Reshaping a nanobody against Terrelysin

The target is Terrelysin, from Sclerotiniaceae: MSGKDSSVVIHIKNTMMGGLLEIKNAELKEGKFHEDGNKDVEISAADISKKIATPHTAIDICASASSAGKGLEGSIELYDSGTKICKFTWKDPASGDNDFRVSDFQLGGPYLAIPQGWNRSGSLGRVTVDVMKRE

The starting binder is a nanobody: QVQLVESGGGLVQAGGSLRLSCTASGYDASKLDFAWYRQAPGKERELVAAIYQEGSPMYADSVKGRFTISRDNTKNTVSLQMDSLKPEDTAVYYCNAFYQDIVRNIITTFWGQGTQVTVSS

This is the structural model for those sequences.
């Protein structure tokens, strides 16, 4: 028996000089949020949506398929002290290609939040986002 | 479609300087934002500096005051002037370009193959 191990670790670094990174509106269409390194300790979407990072700290968001052979799909919104930066949406389907997108991003605005490190096939893996703000 | 080619890497002694260059082709560079990332052996790739289309720069705290990012849209280049180099700056440096695709409401990104910078003590 084998199944794809759909999973993602999203590591969001606050590299802004002075701002409070906040997760809001975390959702999962498929899968579960959990503790880093411990898929059996589930974290609610509401608790994920309370995560914050002060300057020079980071937020870790871990999600996995509920069981082998199932997919993973979800989203979170990223805020700076009440101001929306963007939305991240990810898919790690049971079959087919993975995807990690940034949307709701203000063209010409003050933020940079580009994800890197995600895998198109297999597990999405570890996705790192360095959040910067221009002055 | 967008191709990024880095140059200017090499070996330099601590306290020295290097200037990295990245040339973009296959797209109007004036419509791109650029960043430099670096990856040291055994470490994650990390953001070093970024520059918006209008020329506003941003820097990681570890390089502020030592590195300067700039762009020249007439040459389709972005550059990273690295001064007061330290052994911990040793890494492969990657050029990154991105733009927002307004029709699809997504961010599209491109990466170069990297250039090695080695700072000896």
């Amino acid at each position: 028996m084998s199944g794809k191990d759909s999973s993602v670790v999203i590591h969001i670094k606050n590299t802004m000089m002075g701002g409070l990174l906040e997760i809001k509106n975390a959702e999962l269409k498929e899968g579960k949020f959990h503790e880093d390194g411990n898929k059996d300790v589930e974290i609610s979407a509401a608790d994920i949506s309370k995560k914050i990072a002060t300057p020079h700290t980071a937020i870790d968001i871990c999600a996995s398929a509920s069981s082998a052979g199932k997919g993973l799909e979800g989203s979170i919104e990223l805020y700076d002290s009440g101001t929306k930066i963007c939305k991240f949406t990810w898919k790690d389907p049971a079959s087919g290609d993975n995807d990690f997108r940034v949307s709701d991003f203000q063209l010409g605005g003050p933020y940079l939040a580009i994800p890197q490190g995600w895998n198109r096939s297999g597990s999405l893996g570890r996705v790192t986002v360095d959040v910067m703000k221009r002055e | 479609q967008v191709q990024l080619v880095e140059s200017g890497g090499g070996l330099v002694q601590a306290g020295g300087s290097l200037r990295l260059s990245c040339t973009a082709s296959g797209y109007d560079a004036s419509k791109l934002d650029f960043a430099w990332y670096r990856q040291a052996p055994g470490k994650e790739r990390e953001l070093v500096a970024a520059i918006y289309q209008e020329g506003s720069p941003m820097y990681a705290d570890s390089v502020k005051g030592r590195f300067t990012i700039s762009r020249d849209n007439t040459k389709n280049t972005v550059s990273l002037q690295m001064d007061s180099l330290k052994p911990e700056d040793t890494a492969v440096y990657y050029c990154n370009a991105f733009y927002q695709d307004i029709v699809r409401n997504i961010i599209t990104t491109f990466w170069g193959q990297g250039t090695q910078v080695t700072v000896s003590s």

Numbering runs sequentially along each chain, not by an antibody scheme. Every structure and outcome here is computed, not measured.

The site spans target strands and loops. Binder L47, M58, F98 and I107 cover a hydrophobic stretch that includes target V102, F105, L112, I114 and M132, bordered by the polar R101, Q116 and R134. Each step modifies the parent sequence, meaning the best design so far.

Step 1 combines Y to T at position 52, M to E at 58, Q to T at 100 and I to F at 106. Binder Y52 and Q100 hydrogen-bond to the target backbone at Y111 and F105 respectively, M58 lies against target L112 and M132 through R134, and I106 meets target R101. The predicted binding verdict is strongly unfavorable, so the parent stays. No reliable pose emerges, though putting a charge against hydrophobic residues is one plausible cost.

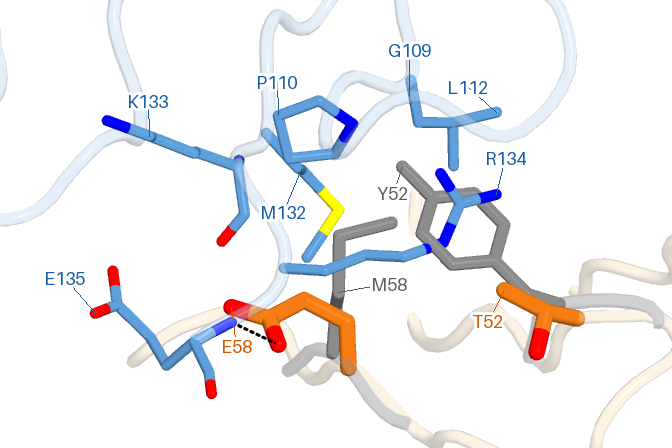
Replacements at 52 and 58 near target L112, M132 and R134, with old side chains gray, new ones orange and target residues blue. Each close-up shows one of several predicted models, with close polar atoms joined by dashes; some don't hold up in repeat predictions, and the text doesn't count them.

Step 2 makes Q to Y at position 100, in CDR3, where glutamine touches target F105 and L107. The prediction is a large improvement, and this becomes the parent sequence. Tyrosine keeps those neighbors, adds target V102 and moves its hydrogen bond to the V102 backbone. Binder N105 also pairs backbones with V102, so the longer aromatic side chain probably helps seat CDR3 along this strand.

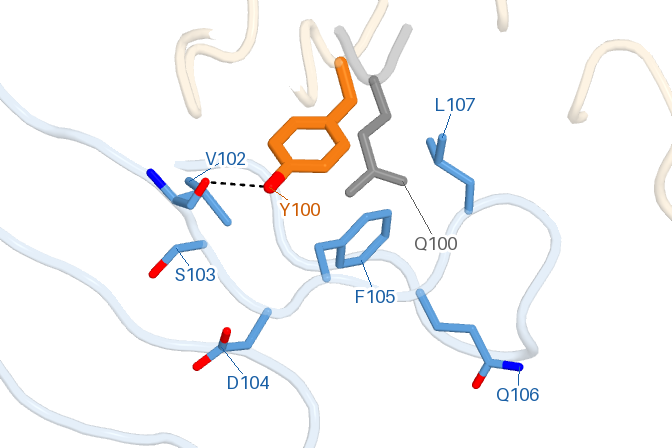
Q to Y at 100, near target V102, F105 and L107.

Step 3 makes A to L at position 50, in CDR2, where alanine grazes target L112. This leaves the modelled hold much looser and is dropped. Leucine reaches target M132, but the binder shifts and its L47 loses a backbone hydrogen bond to target D130. There seems to be little room here.

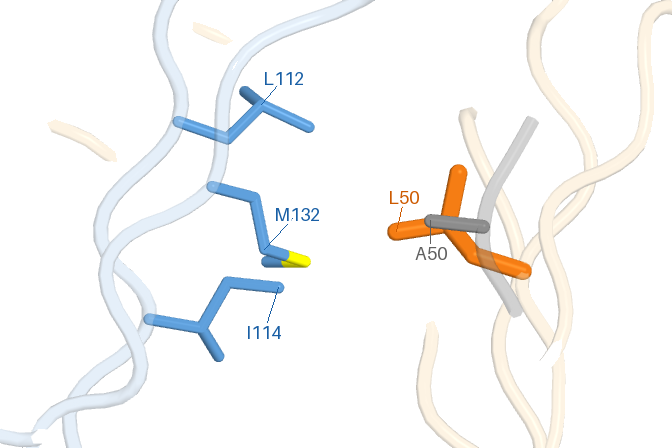
A to L at 50, near target L112, I114 and M132.

Step 4 pairs Y to W at position 100 with I to T at 107. The tyrosine bonds to target V102, and the isoleucine rests against target V102 and I114. The computed verdict is strongly unfavorable, and neither is kept. Tryptophan makes broad contact, yet the hydrogen bonds from binder 100 and N105 to V102 vanish, and threonine retains only I114. Loosening from that strand likely matters, but either replacement could be responsible.

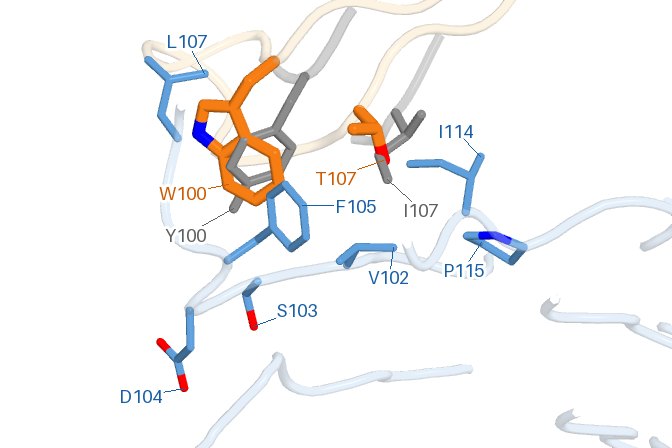
Replacements at 100 and 107, near target V102, F105 and I114.

Step 5 combines M to Y at position 58, Y to F at 100, I to N at 102 and T to H at 109. Binder M58 covers the patch around target M132 and Y100 bonds to target V102, while I102 skims target L107 and T109 skims target I114 and Q116. The prediction is a large regression, so the parent stays. Phenylalanine lacks tyrosine's hydrogen-bonding hydroxyl, but without a trustworthy pose the cause remains open.

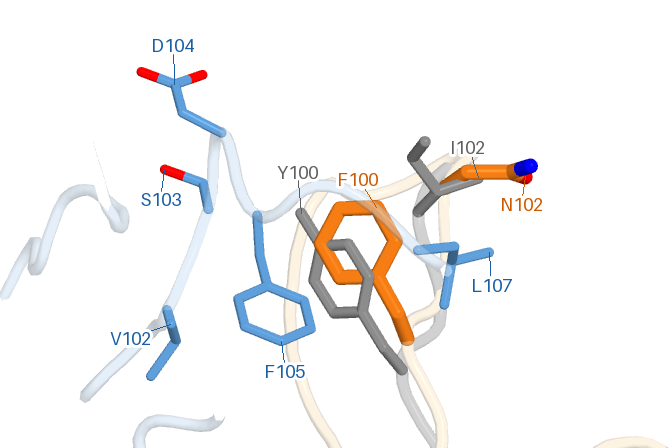
Replacements at 100 and 102, near target V102, F105 and L107.

Step 6 pairs R to T at position 104 with I to V at 107. The arginine's backbone bonds to target R101, and the isoleucine contacts target V102 and I114. The modelled hold becomes much tighter, and both enter the parent sequence. Those contacts persist, while binder Y52 gains target G108 and binder Y100 loses target F105. Such small differences do not explain the gain.

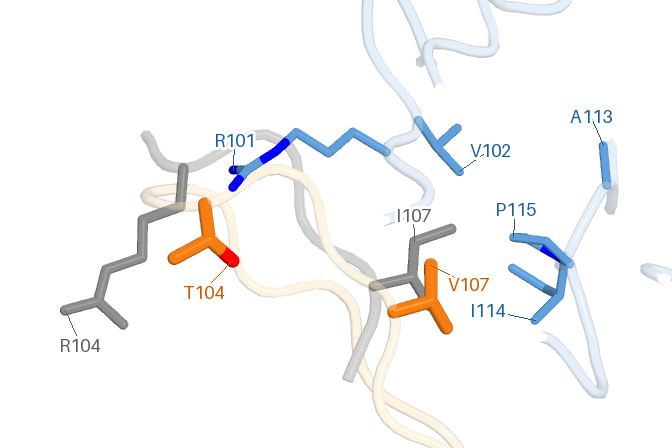
Replacements at 104 and 107, near target R101, V102 and I114.

Step 7 pairs Y to N at position 100 with I to L at 106. The tyrosine engages target V102 and L107, and the isoleucine target R101. The predicted verdict is strongly unfavorable, and both are discarded. Leucine meets target W118 instead, and asparagine appears too short to make the V102 hydrogen bond.

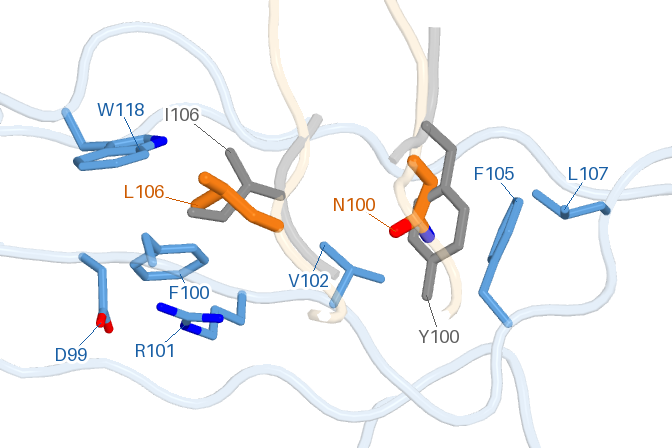
Replacements at 100 and 106, near target R101, V102 and W118.

Step 8 pairs S to F at position 56 with Y to H at 100. The serine touches target R134, and the tyrosine bonds to target V102. Predicted binding is essentially unchanged, so the parent stays. Phenylalanine still meets R134, and histidine preserves the V102 bond, suggesting that a well-placed donor counts for more than the particular ring.

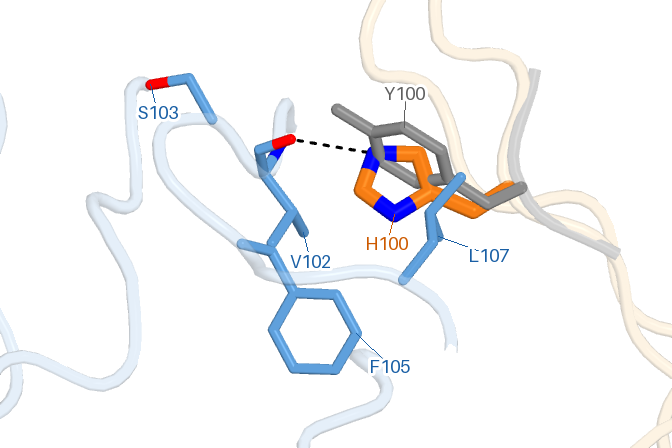
Y to H at 100, near target V102, F105 and L107.

Step 9 makes M to F at position 58, where methionine contacts target L112, M132 and R134. This leaves the expected hold about as it was and is not adopted. The binder shifts, with the ring against target T15 and M132, so gained and lost contacts may cancel.

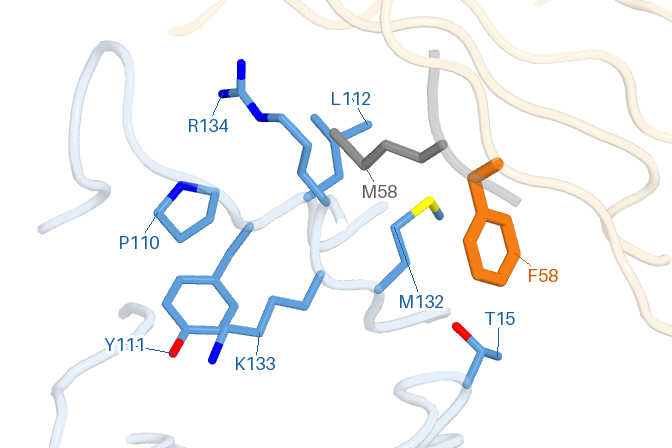
M to F at 58, near target T15, L112 and M132.

Step 10 combines Y to T at position 52, T to Q at 104, N to K at 105 and T to A at 109. In that order, the old residues hydrogen-bond to target G109 and Y111, to R101, to V102 and to Q116. The computed verdict is strongly unfavorable, and the parent stays. The backbone bonds from 104 and 105 survive, whereas the bonds from 52 and 109 disappear, making those shortened side chains the likelier causes.

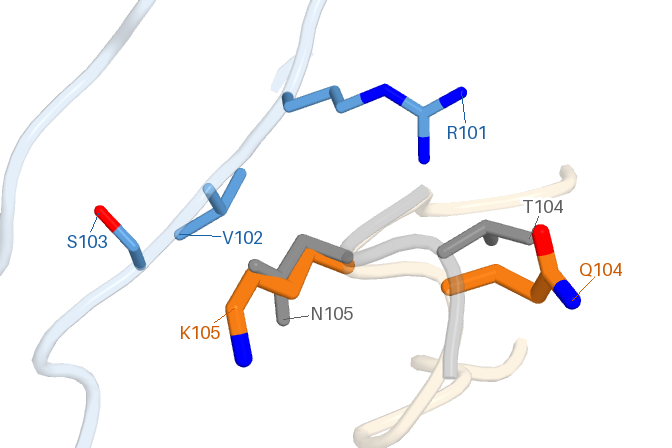
Replacements at 104 and 105, near target R101, V102 and S103.

Step 11 pairs Y to R at position 59 with T to S at 109. The tyrosine brushes target M132, and the threonine bonds to target Q116. The prediction shows no real change, and neither is kept. Serine preserves that bond, and arginine forms a salt bridge with target E135, perhaps worth little because water competes for both charges.

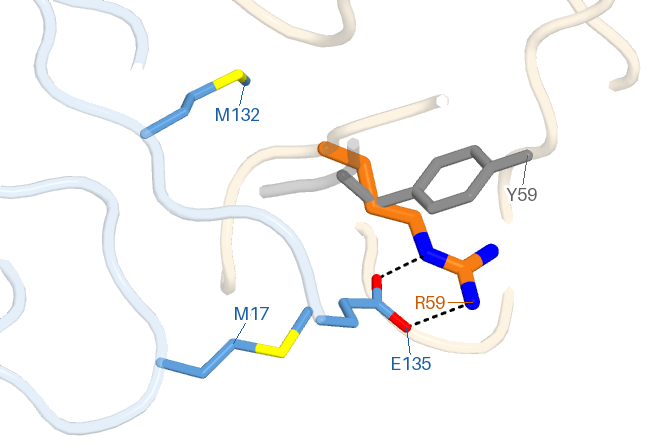
Y to R at 59, near target M132 and E135.

Step 12 combines D to N at position 33, M to L at 58, Y to Q at 100 and V to F at 107. Binder D33 has no consistent partner, M58 meets target L112, M132 and R134, Y100 meets target V102 and L107, and V107 meets target V102 and I114. The modelled hold is tighter, and all four enter the parent sequence. Phenylalanine spans target V102, F105, L107 and I114, while glutamine keeps the V102 hydrogen bond. Leucine lies along target Y111 and M132 through R134, and asparagine just reaches target L107. The new ring may take over tyrosine's packing role, though no replacement is isolated.

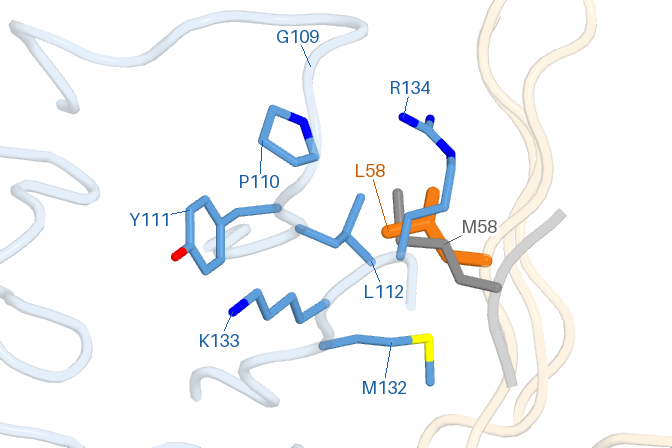
M to L at 58, near target Y111, M132 and R134.

Step 13 combines Y to K at position 52, S to T at 56, N to Y at 96 and F to W at 107. Binder Y52 covers target L107, G108 and L112, S56 grazes target G108 and R134, N96 bonds to target Q116, and F107 fills the patch around target F105. The predicted verdict is strongly unfavorable, so the parent stays. Lysine bonds to the target loop's backbone, threonine meets R134 and tyrosine reaches target I114 through Q116, but tryptophan retains only target V102. Lost hydrophobic coverage is a plausible cause.

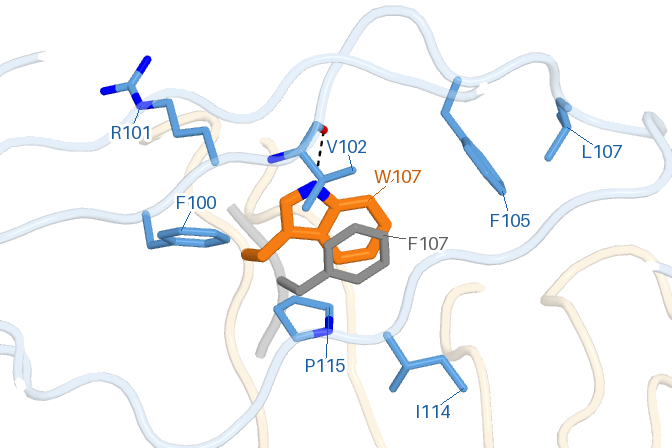
F to W at 107, near target V102, F105 and I114.

Step 14 pairs L to F at position 58 with N to G at 105. The leucine lies along target Y111 and M132 through R134, and the asparagine against target V102 and S103. Computed binding is about level with the parent, which stays. Phenylalanine adds target P110 and L112, while glycine gives up packing but keeps the backbone bond to V102. The effects may be small or may offset each other.

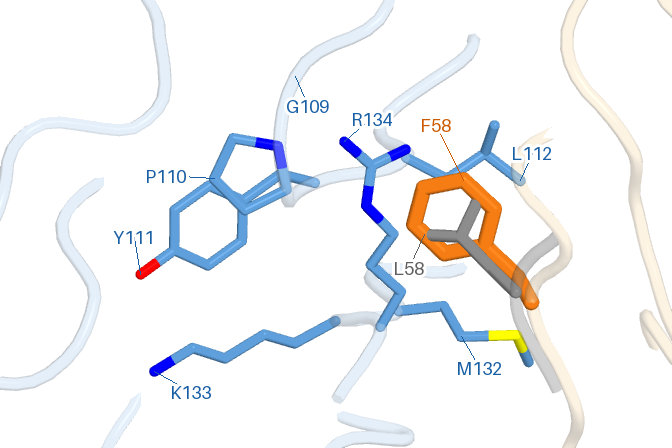
L to F at 58, near target P110, L112 and M132.

Step 15 pairs S to A at position 56 with N to Y at 105. The serine skims target G108 and R134, and the asparagine pairs backbones with target V102. This leaves the predicted hold much as it was, and neither is kept. Alanine's backbone bonds to R134 as binder P57 lets go. Tyrosine reproduces asparagine's contacts, suggesting that position 105 works mainly through its backbone.

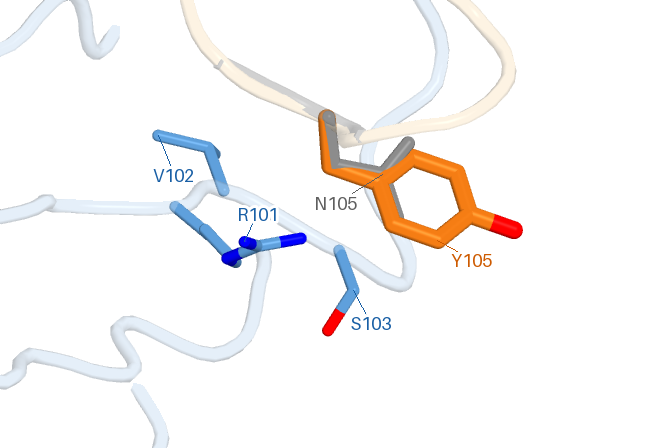
N to Y at 105, near target R101, V102 and S103.

The best design overall comes from step 12 and is predicted to bind far better than the start: QVQLVESGGGLVQAGGSLRLSCTASGYDASKLNFAWYRQAPGKERELVAAIYQEGSPLYADSVKGRFTISRDNTKNTVSLQMDSLKPEDTAVYYCNAFYQDIVTNIFTTFWGQGTQVTVSS

It differs from the start at N33, L58, T104 and F107, with position 100 back at glutamine, and its interface is modelled with confidence.

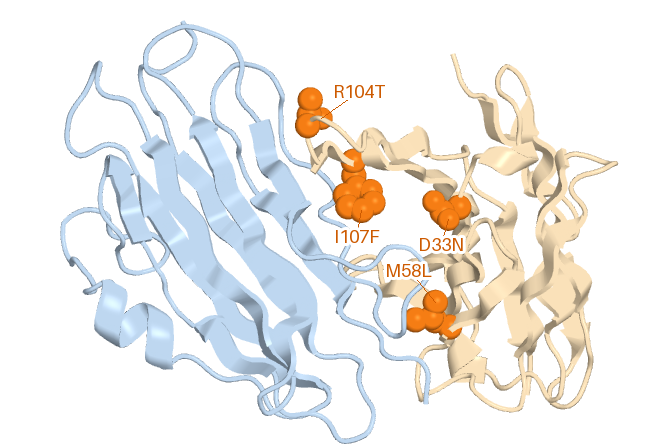
The final complex, with the target pale blue, the binder pale orange and side chains that differ from the start as orange spheres.

The predictions favor a CDR3 fastened to the backbone of target V102, through the backbone of binder 105 and a donor of suitable reach at 100: tyrosine, histidine or, in the final context, glutamine. They also favor a ring against target F105 and L107, supplied finally by binder F107. Around target L112 and M132, they favor tyrosine at binder 52, a small residue at 50 and a hydrophobic one at 58, where methionine, leucine and phenylalanine all serve. Binder L47 and F98 cover the same region, and Y37 and W111 meet target Q116, though these four are never varied. A hydroxyl at binder 109 keeps a hydrogen bond to Q116.

The clearest thing to avoid is bulk at binder 50. Combined replacements also argue, less directly, against tryptophan at 100 or 107, threonine at 107, a short or non-donating residue at 100, and removing the tyrosine at 52.